Side-chain replacements in a minibinder against an HPt domain

The target was an HPt (histidine-containing phosphotransfer) domain-containing protein from Pseudomonadota.

Target sequence: MSDPVLNLDKLNAWRQMDPEGGAGFIKKLITIYLSSAPAFQIRIEHAIQAADSDALVRAAHTFKSSASNIGAELLADICRQLEEYGDKNQLSEATELLVEMQNESQRVITALKELLEEC

Starting binder sequence: SRKLRREAKKAKRILKKGKKKGKLSKDQEYNVDILIKALESSIKIAKGPITKEERKYIKYNIEQSRSFINRHIAHL

Structure prediction before any mutation:
Amino acid sequence: MSDPVLNLDKLNAWRQMDPEGGAGFIKKLITIYLSSAPAFQIRIEHAIQAADSDALVRAAHTFKSSASNIGAELLADICRQLEEYGDKNQLSEATELLVEMQNESQRVITALKELLEEC
Amino acid sequence: SRKLRREAKKAKRILKKGKKKGKLSKDQEYNVDILIKALESSIKIAKGPITKEERKYIKYNIEQSRSFINRHIAHL
Repeated sequence: MSDPVLNLDKLNAWRQMDPEGGAGFIKKLITIYLSSAPAFQIRIEHAIQAADSDALVRAAHTFKSSASNIGAELLADICRQLEEYGDKNQLSEATELLVEMQNESQRVITALKELLEEC
Repeated sequence: SRKLRREAKKAKRILKKGKKKGKLSKDQEYNVDILIKALESSIKIAKGPITKEERKYIKYNIEQSRSFINRHIAHL
């Protein structure tokens, strides 16, 4: 069995924090992610295109944090590697991860939209 | 972003102190660990100028941390 796109234990933890006992917190978390993730992804792409290592570090850190927060662990790890490549000014290596980041980001978006429809 | 950074730091400190008291359930400790990690990232992001999307993300983390604190920690 392949690794799941989303860590359901982490998503359930956010759900359990809901003071109303329902799906309100997790729906808000997912909605914020979906509204912001394309912009976070584009910032990484622009930083690599511009060969701007400092911008890559900042953009990758933000996307990593957001992805980890909603349980997208593989995407978060890809962003961690991009952040490291930015720190080391290894933009060729960062470029090689770009397609993998884009593919995993789409898988995360699709999975979260399906979760919202089930709420 | 200076105000949001201070708010995130305060929430993190309160969560850490609450966890140290040893009165939270295992599920609550897991929730605190998630909140602390989110606040640590928020603090780093807020060091400089932030985008609208980053502000929304940071505000959400602070709001959830405060809700948890009010419900499960403030009375300890």

All structures and outcomes described here were predicted by computation, and none was measured.

The first mutant, D27E with K44L, was predicted to weaken binding greatly. Binder K44, on helix 2, had rested against target H61 and formed a salt bridge with target E83, whereas D27 only grazed target Q16. The mutant could not be placed reliably on the target. Leucine cannot pair with a carboxylate, which made K44L the likelier cause.

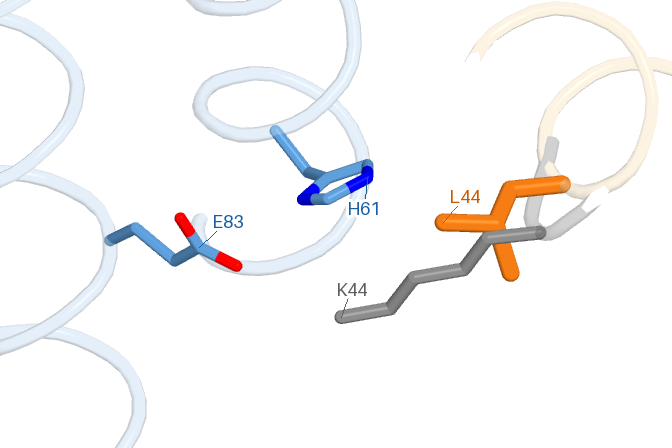
Binder K44L beside target H61 and E83, with the old side chain in gray, the new one in orange and target residues in blue. Only one of the repeated predictions is pictured each time, with dashes for its possible hydrogen bonds; the description keeps to bonds found in a majority of the models.

Predicted affinity also fell sharply with A38H and K44S. The histidine made fuller contact with target N69 than alanine had, and the serine hydrogen-bonded to target H61. These contacts apparently did not offset the missing salt bridge to target E83 and further losses at binder I34, I45 and Y57.

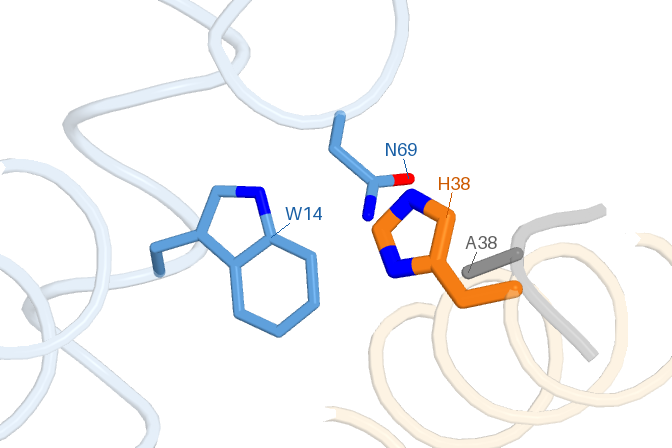
Binder A38H with target W14 and N69.

Y57K with R71I produced a large decrease in predicted affinity. On helix 3, binder Y57 had hydrogen-bonded to target S65 and covered S66 and N69, while binder R71 bonded to the backbone of target M17 and touched P19. The mutant adopted a different pose, with I71 against target F40, S65, S66 and N69, and K57 just reaching target Q16. This suggested that the original residues helped orient the helix.

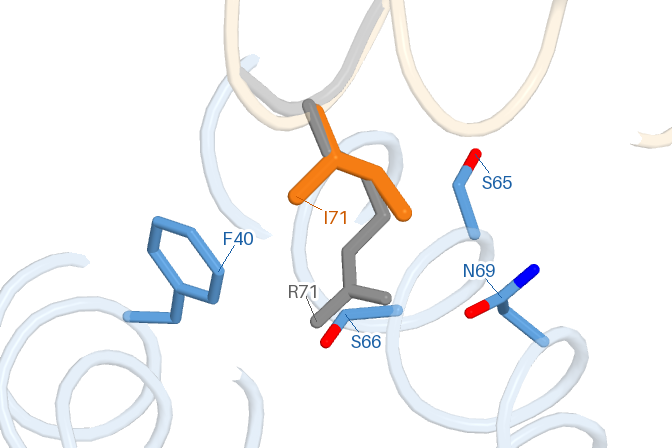
Binder R71I with target F40, S65, S66 and N69, the old binder superimposed on the new pose.

N31H with Y60F was predicted to strengthen binding, and this mutant became the parent. Binder N31 had touched only target M17, whereas histidine also reached A13 and Q16, hydrogen-bonding to Q16 and the A13 backbone. Binder F60 gave up the tyrosine's bond to the target F25 backbone but stayed against W14, K28, L29 and I32. Either the broader histidine contact or a less polar ring in this largely hydrophobic patch could explain the gain.

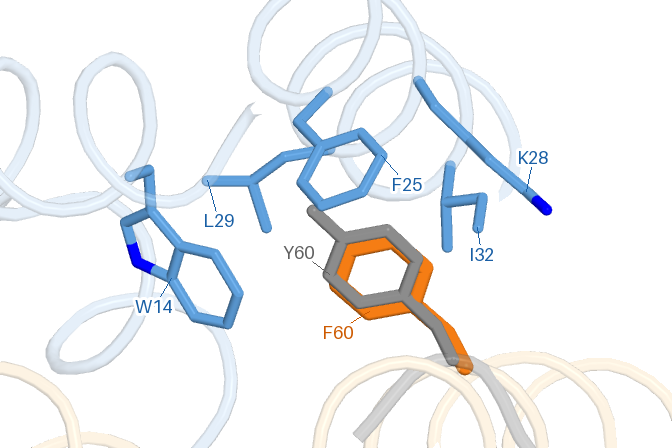
Binder Y60F with target W14, F25, K28, L29 and I32.

Combining S41M with the reversion F60Y lowered predicted affinity substantially. No dependable binding mode emerged. Binder S41 had hydrogen-bonded to target S65, and methionine may have been too bulky there. Tyrosine at position 60 had been accommodated in the starting design, so it seemed the lesser problem.

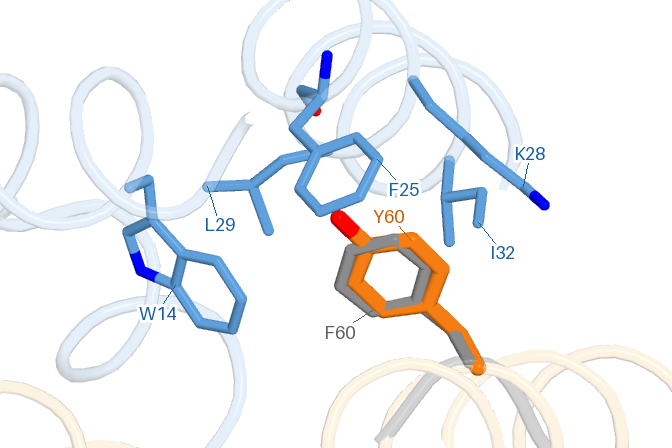
Binder F60Y, superimposed on the parent's pose, with target W14, F25, K28, L29 and I32.

The I45S and E54L mutant was predicted to bind far more weakly than the parent, and its placement was uncertain. Binder I45 had lain against target H61 and T62. Binder E54 had contacted target F40, hydrogen-bonded to T62 and formed a salt bridge with R43. Removing both nonpolar bulk and a charge pair probably loosened this end of the interface.

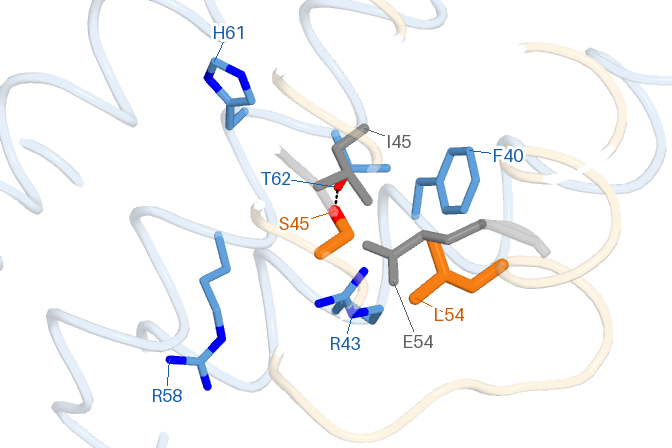
Binder E54L and I45S with target F40, R43, R58, H61 and T62.

With T51D and E63Q, predicted affinity decreased markedly. Binder D51, in a loop, gained a salt bridge to target R43, which threonine had scarcely reached, but Q63 lost the glutamate's bridge to target K28. Among other shifts, binder H31 lost its bond to target Q16. The new charge pair may have been a poor substitute for the old one.

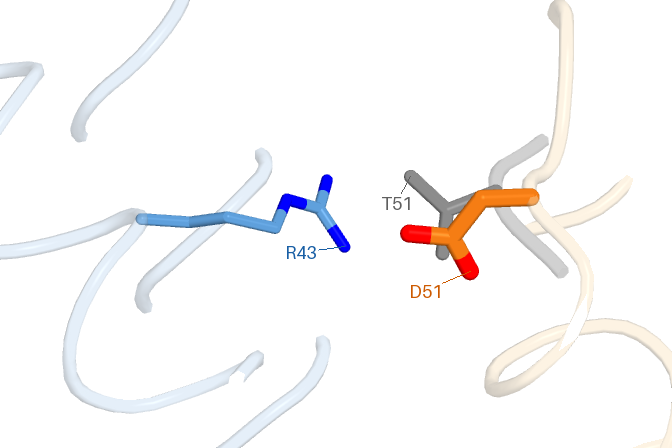
Binder T51D with target R43.

Predicted affinity increased with S41G and K56E, and both replacements were carried forward. Glycine exchanged the serine's hydrogen bond to target S65 for a backbone bond to target H61, perhaps because removing the side chain let helix 2 approach more closely. Binder position 56 remained peripheral, brushing target I32 instead of S35, although its charge reversal may have contributed. Binder H31 lost its bond to the target A13 backbone.

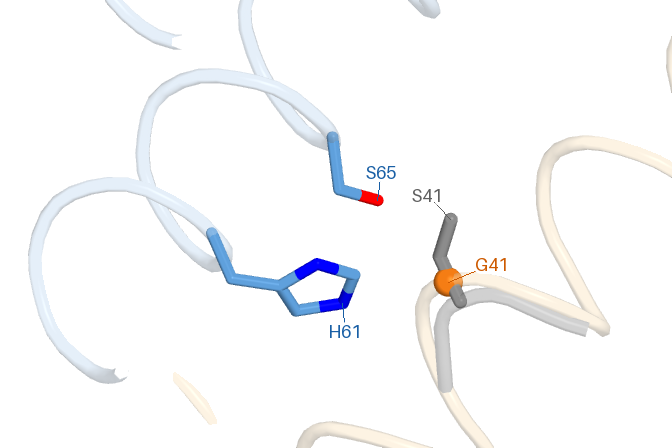
Binder S41G with target H61 and S65.

L35M with Y57R was predicted to weaken binding severely and gave no reliable complex. Binder L35 had contacted target W14 and M17, and methionine preserved its nonpolar character. The more drastic replacement was at position 57, where a flexible, charged chain probably suited the uncharged surface of target S65, S66 and N69 less well than a flat ring.

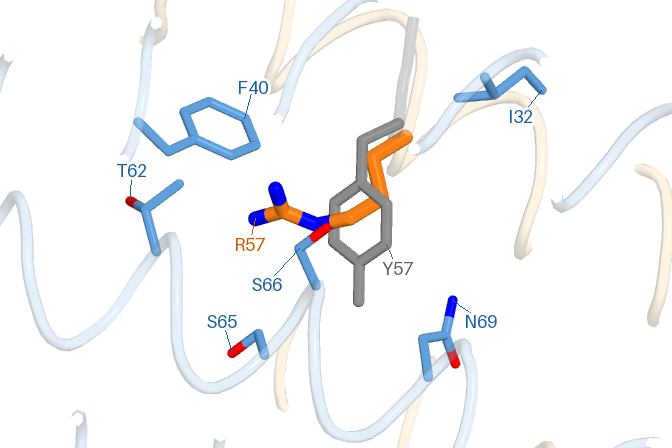
Binder Y57R with target I32, F40, T62, S65, S66 and N69.

A steep drop in predicted affinity followed K44I and R71N. Binder I44 still touched target H61, and N71 still touched target P19, but the salt bridge to target E83 and the bond to the M17 backbone disappeared. Binder H31 and G41 also lost their hydrogen bonds. Contact alone seemed insufficient to replace these polar interactions.

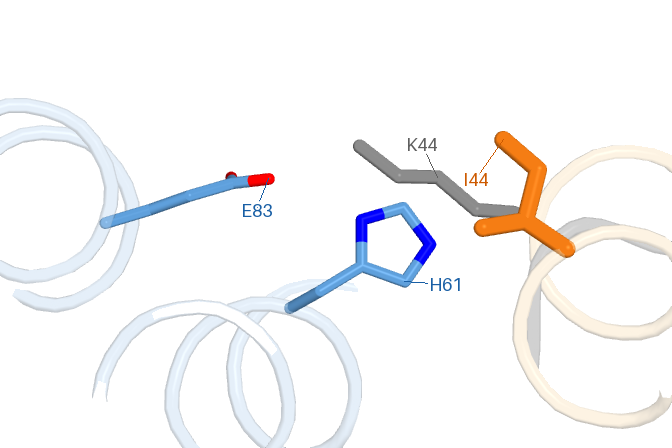
Binder K44I with target H61 and E83.

K44F with F60V likewise weakened predicted binding greatly. Binder F44 lay against target H61 but offered no charge to E83. The smaller V60 retained target K28 and I32 while losing W14 and L29, presumably leaving the hydrophobic patch underfilled. Either defect could have dominated.

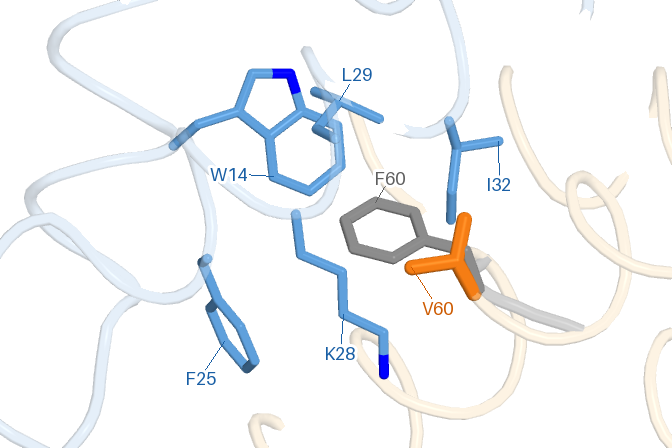
Binder F60V with target W14, F25, K28, L29 and I32.

Predicted affinity was much lower for E54W with E63D, for which no pose could be trusted. The parent's two glutamates had paired with target R43 and K28, respectively. Tryptophan removed the first charge and added bulk, while aspartate kept the second on a chain that may have been too short.

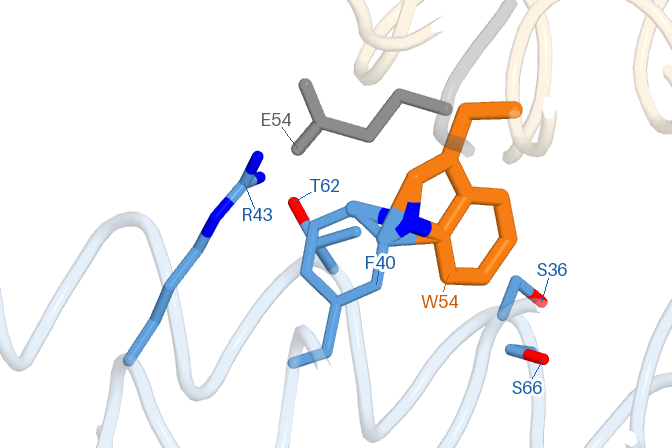
Binder E54W with target S36, F40, R43, T62 and S66.

S42R and K44N together caused a large loss of predicted affinity. Binder R42 hydrogen-bonded to target S65, which serine had hardly touched, and N44 bonded to target H61. However, the bridge to target E83 and the backbone bond from binder G41 were lost, and binder Y57 shifted toward target I32 and Y33. Polar, aliphatic and aromatic replacements of K44 had now all accompanied large decreases, implicating its charge, although none was tested alone.

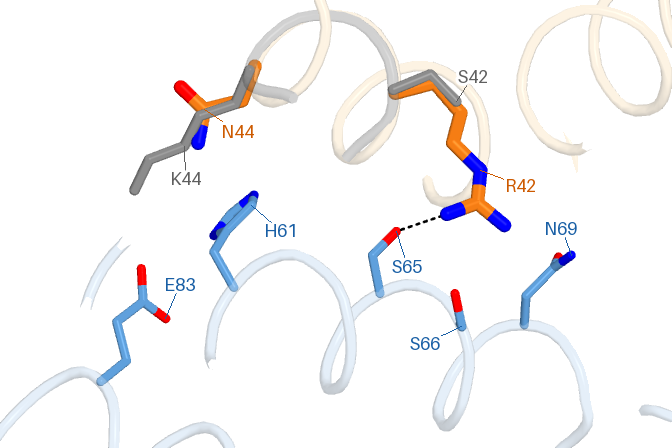
Binder K44N and S42R with target H61, S65, S66, N69 and E83.

I34R with I45A was predicted to weaken binding sharply, leaving no well-defined complex. Binder I34 had nestled against target K10, W14 and M17, where arginine would bring a positive charge close to a lysine and two hydrophobic residues. Alanine at position 45 would cover less of target H61 and T62.

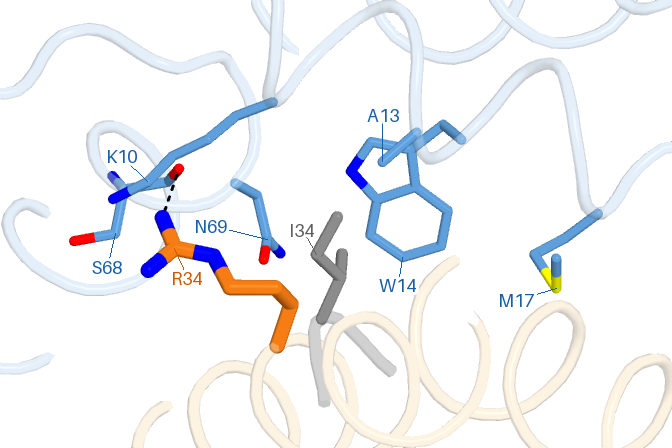
Binder I34R with target K10, A13, W14, M17, S68 and N69.

For Y30M with A38N, predicted affinity again fell far below the parent's. Binder Y30 had leaned on target A13, and A38 had only skimmed target N69. Because histidine at position 38 had also accompanied a large decrease, space there may be limited. The mutant had no reliable pose, however, and these sparse contacts did not establish a cause.

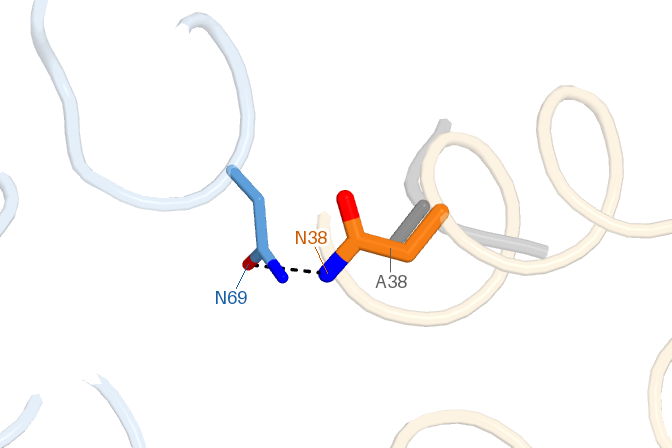
Binder A38N with target N69.

Y57F with Q64A increased predicted affinity, making this mutant the parent. Binder F57 stayed against target S65, S66 and N69 without the tyrosine's hydrogen bonds to S65, suggesting that the ring mattered more than its hydroxyl. Binder A64 kept the glutamine's contacts with target W14 and F25. Both replacements may have reduced the cost of burying polar groups, but their effects were not separated.

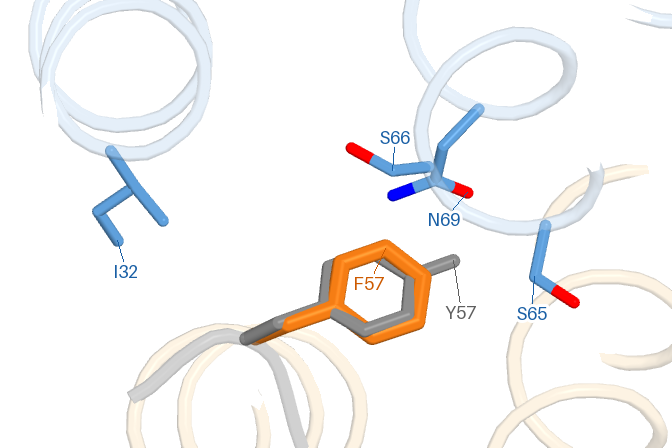
Binder Y57F with target I32, S65, S66 and N69.

H31M with R71N left predicted affinity essentially unchanged, and the parent was retained. Binder M31 kept target A13 and M17 and exchanged Q16 for W14, while binder N71 made no lasting contact. Elsewhere, binder I34 and L35 lost target M17, but new contacts formed with target D9 and F25. Unless these gains masked a cost, R71 was dispensable, which pointed to K44I as the main liability in the earlier R71N mutant.

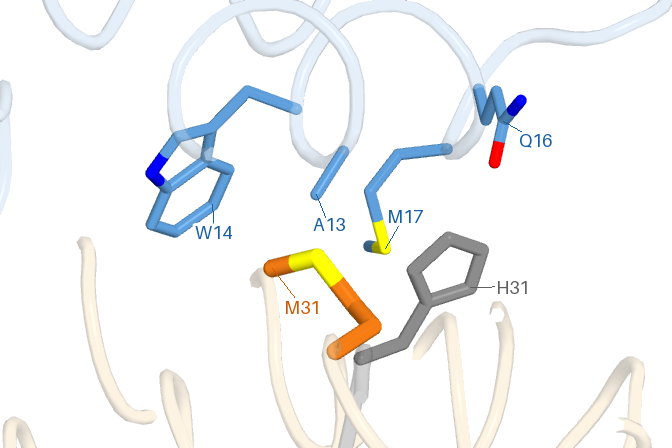
Binder H31M with target A13, W14, Q16 and M17.

F57A with R71Y was predicted to weaken binding greatly, and no credible placement was found. Alanine removed the ring covering target S65, S66 and N69, while tyrosine replaced the arginine bonded to the target M17 backbone. Loss of the ring was the likelier cause, consistent with the lysine and arginine mutants at position 57.

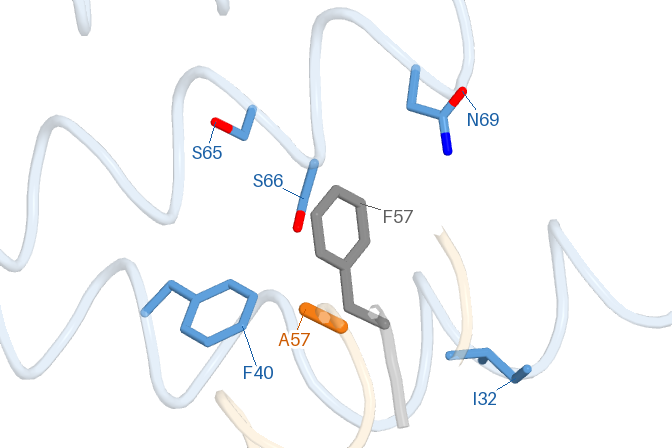
Binder F57A with target I32, F40, S65, S66 and N69.

The best design overall carried N31H, S41G, K56E, Y57F, Y60F and Q64A. Its predicted affinity was far higher than that of the starting binder, and its interface was modelled with confidence.

Final binder sequence: SRKLRREAKKAKRILKKGKKKGKLSKDQEYHVDILIKALEGSIKIAKGPITKEEREFIKFNIEASRSFINRHIAHL

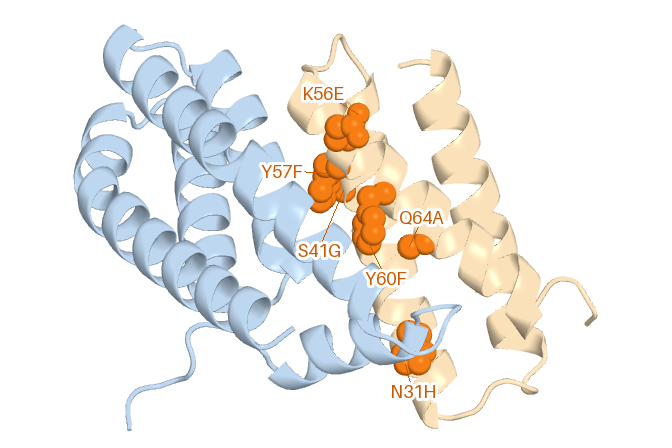
The whole final complex, with the target in pale blue, the binder in pale orange and side chains that differ from the start as orange spheres.

The predictions favored a largely nonpolar face on binder helices 2 and 3, supported by charge pairs, although paired replacements left individual preferences as inferences. On helix 3, they favored phenylalanine at 57 against target S65, S66 and N69, phenylalanine at 60 against target W14, F25, K28, L29 and I32, and alanine at 64. On helix 2, they favored hydrophobic I34 and L35 against target W14 and M17, I45 against target H61 and T62, histidine or methionine at 31, and small residues at 38 and 41. The preferred charges were binder K44 opposite target E83 and binder E54 opposite target R43. Glutamate at 63 also appeared worth keeping, although its bridge to target K28 was not among the final contacts. The predictions disfavored neutralizing these charges, adding bulk at 38 or 41, placing a positive charge at 34 or 57, and shrinking the hydrophobic side chains at 45, 57 or 60.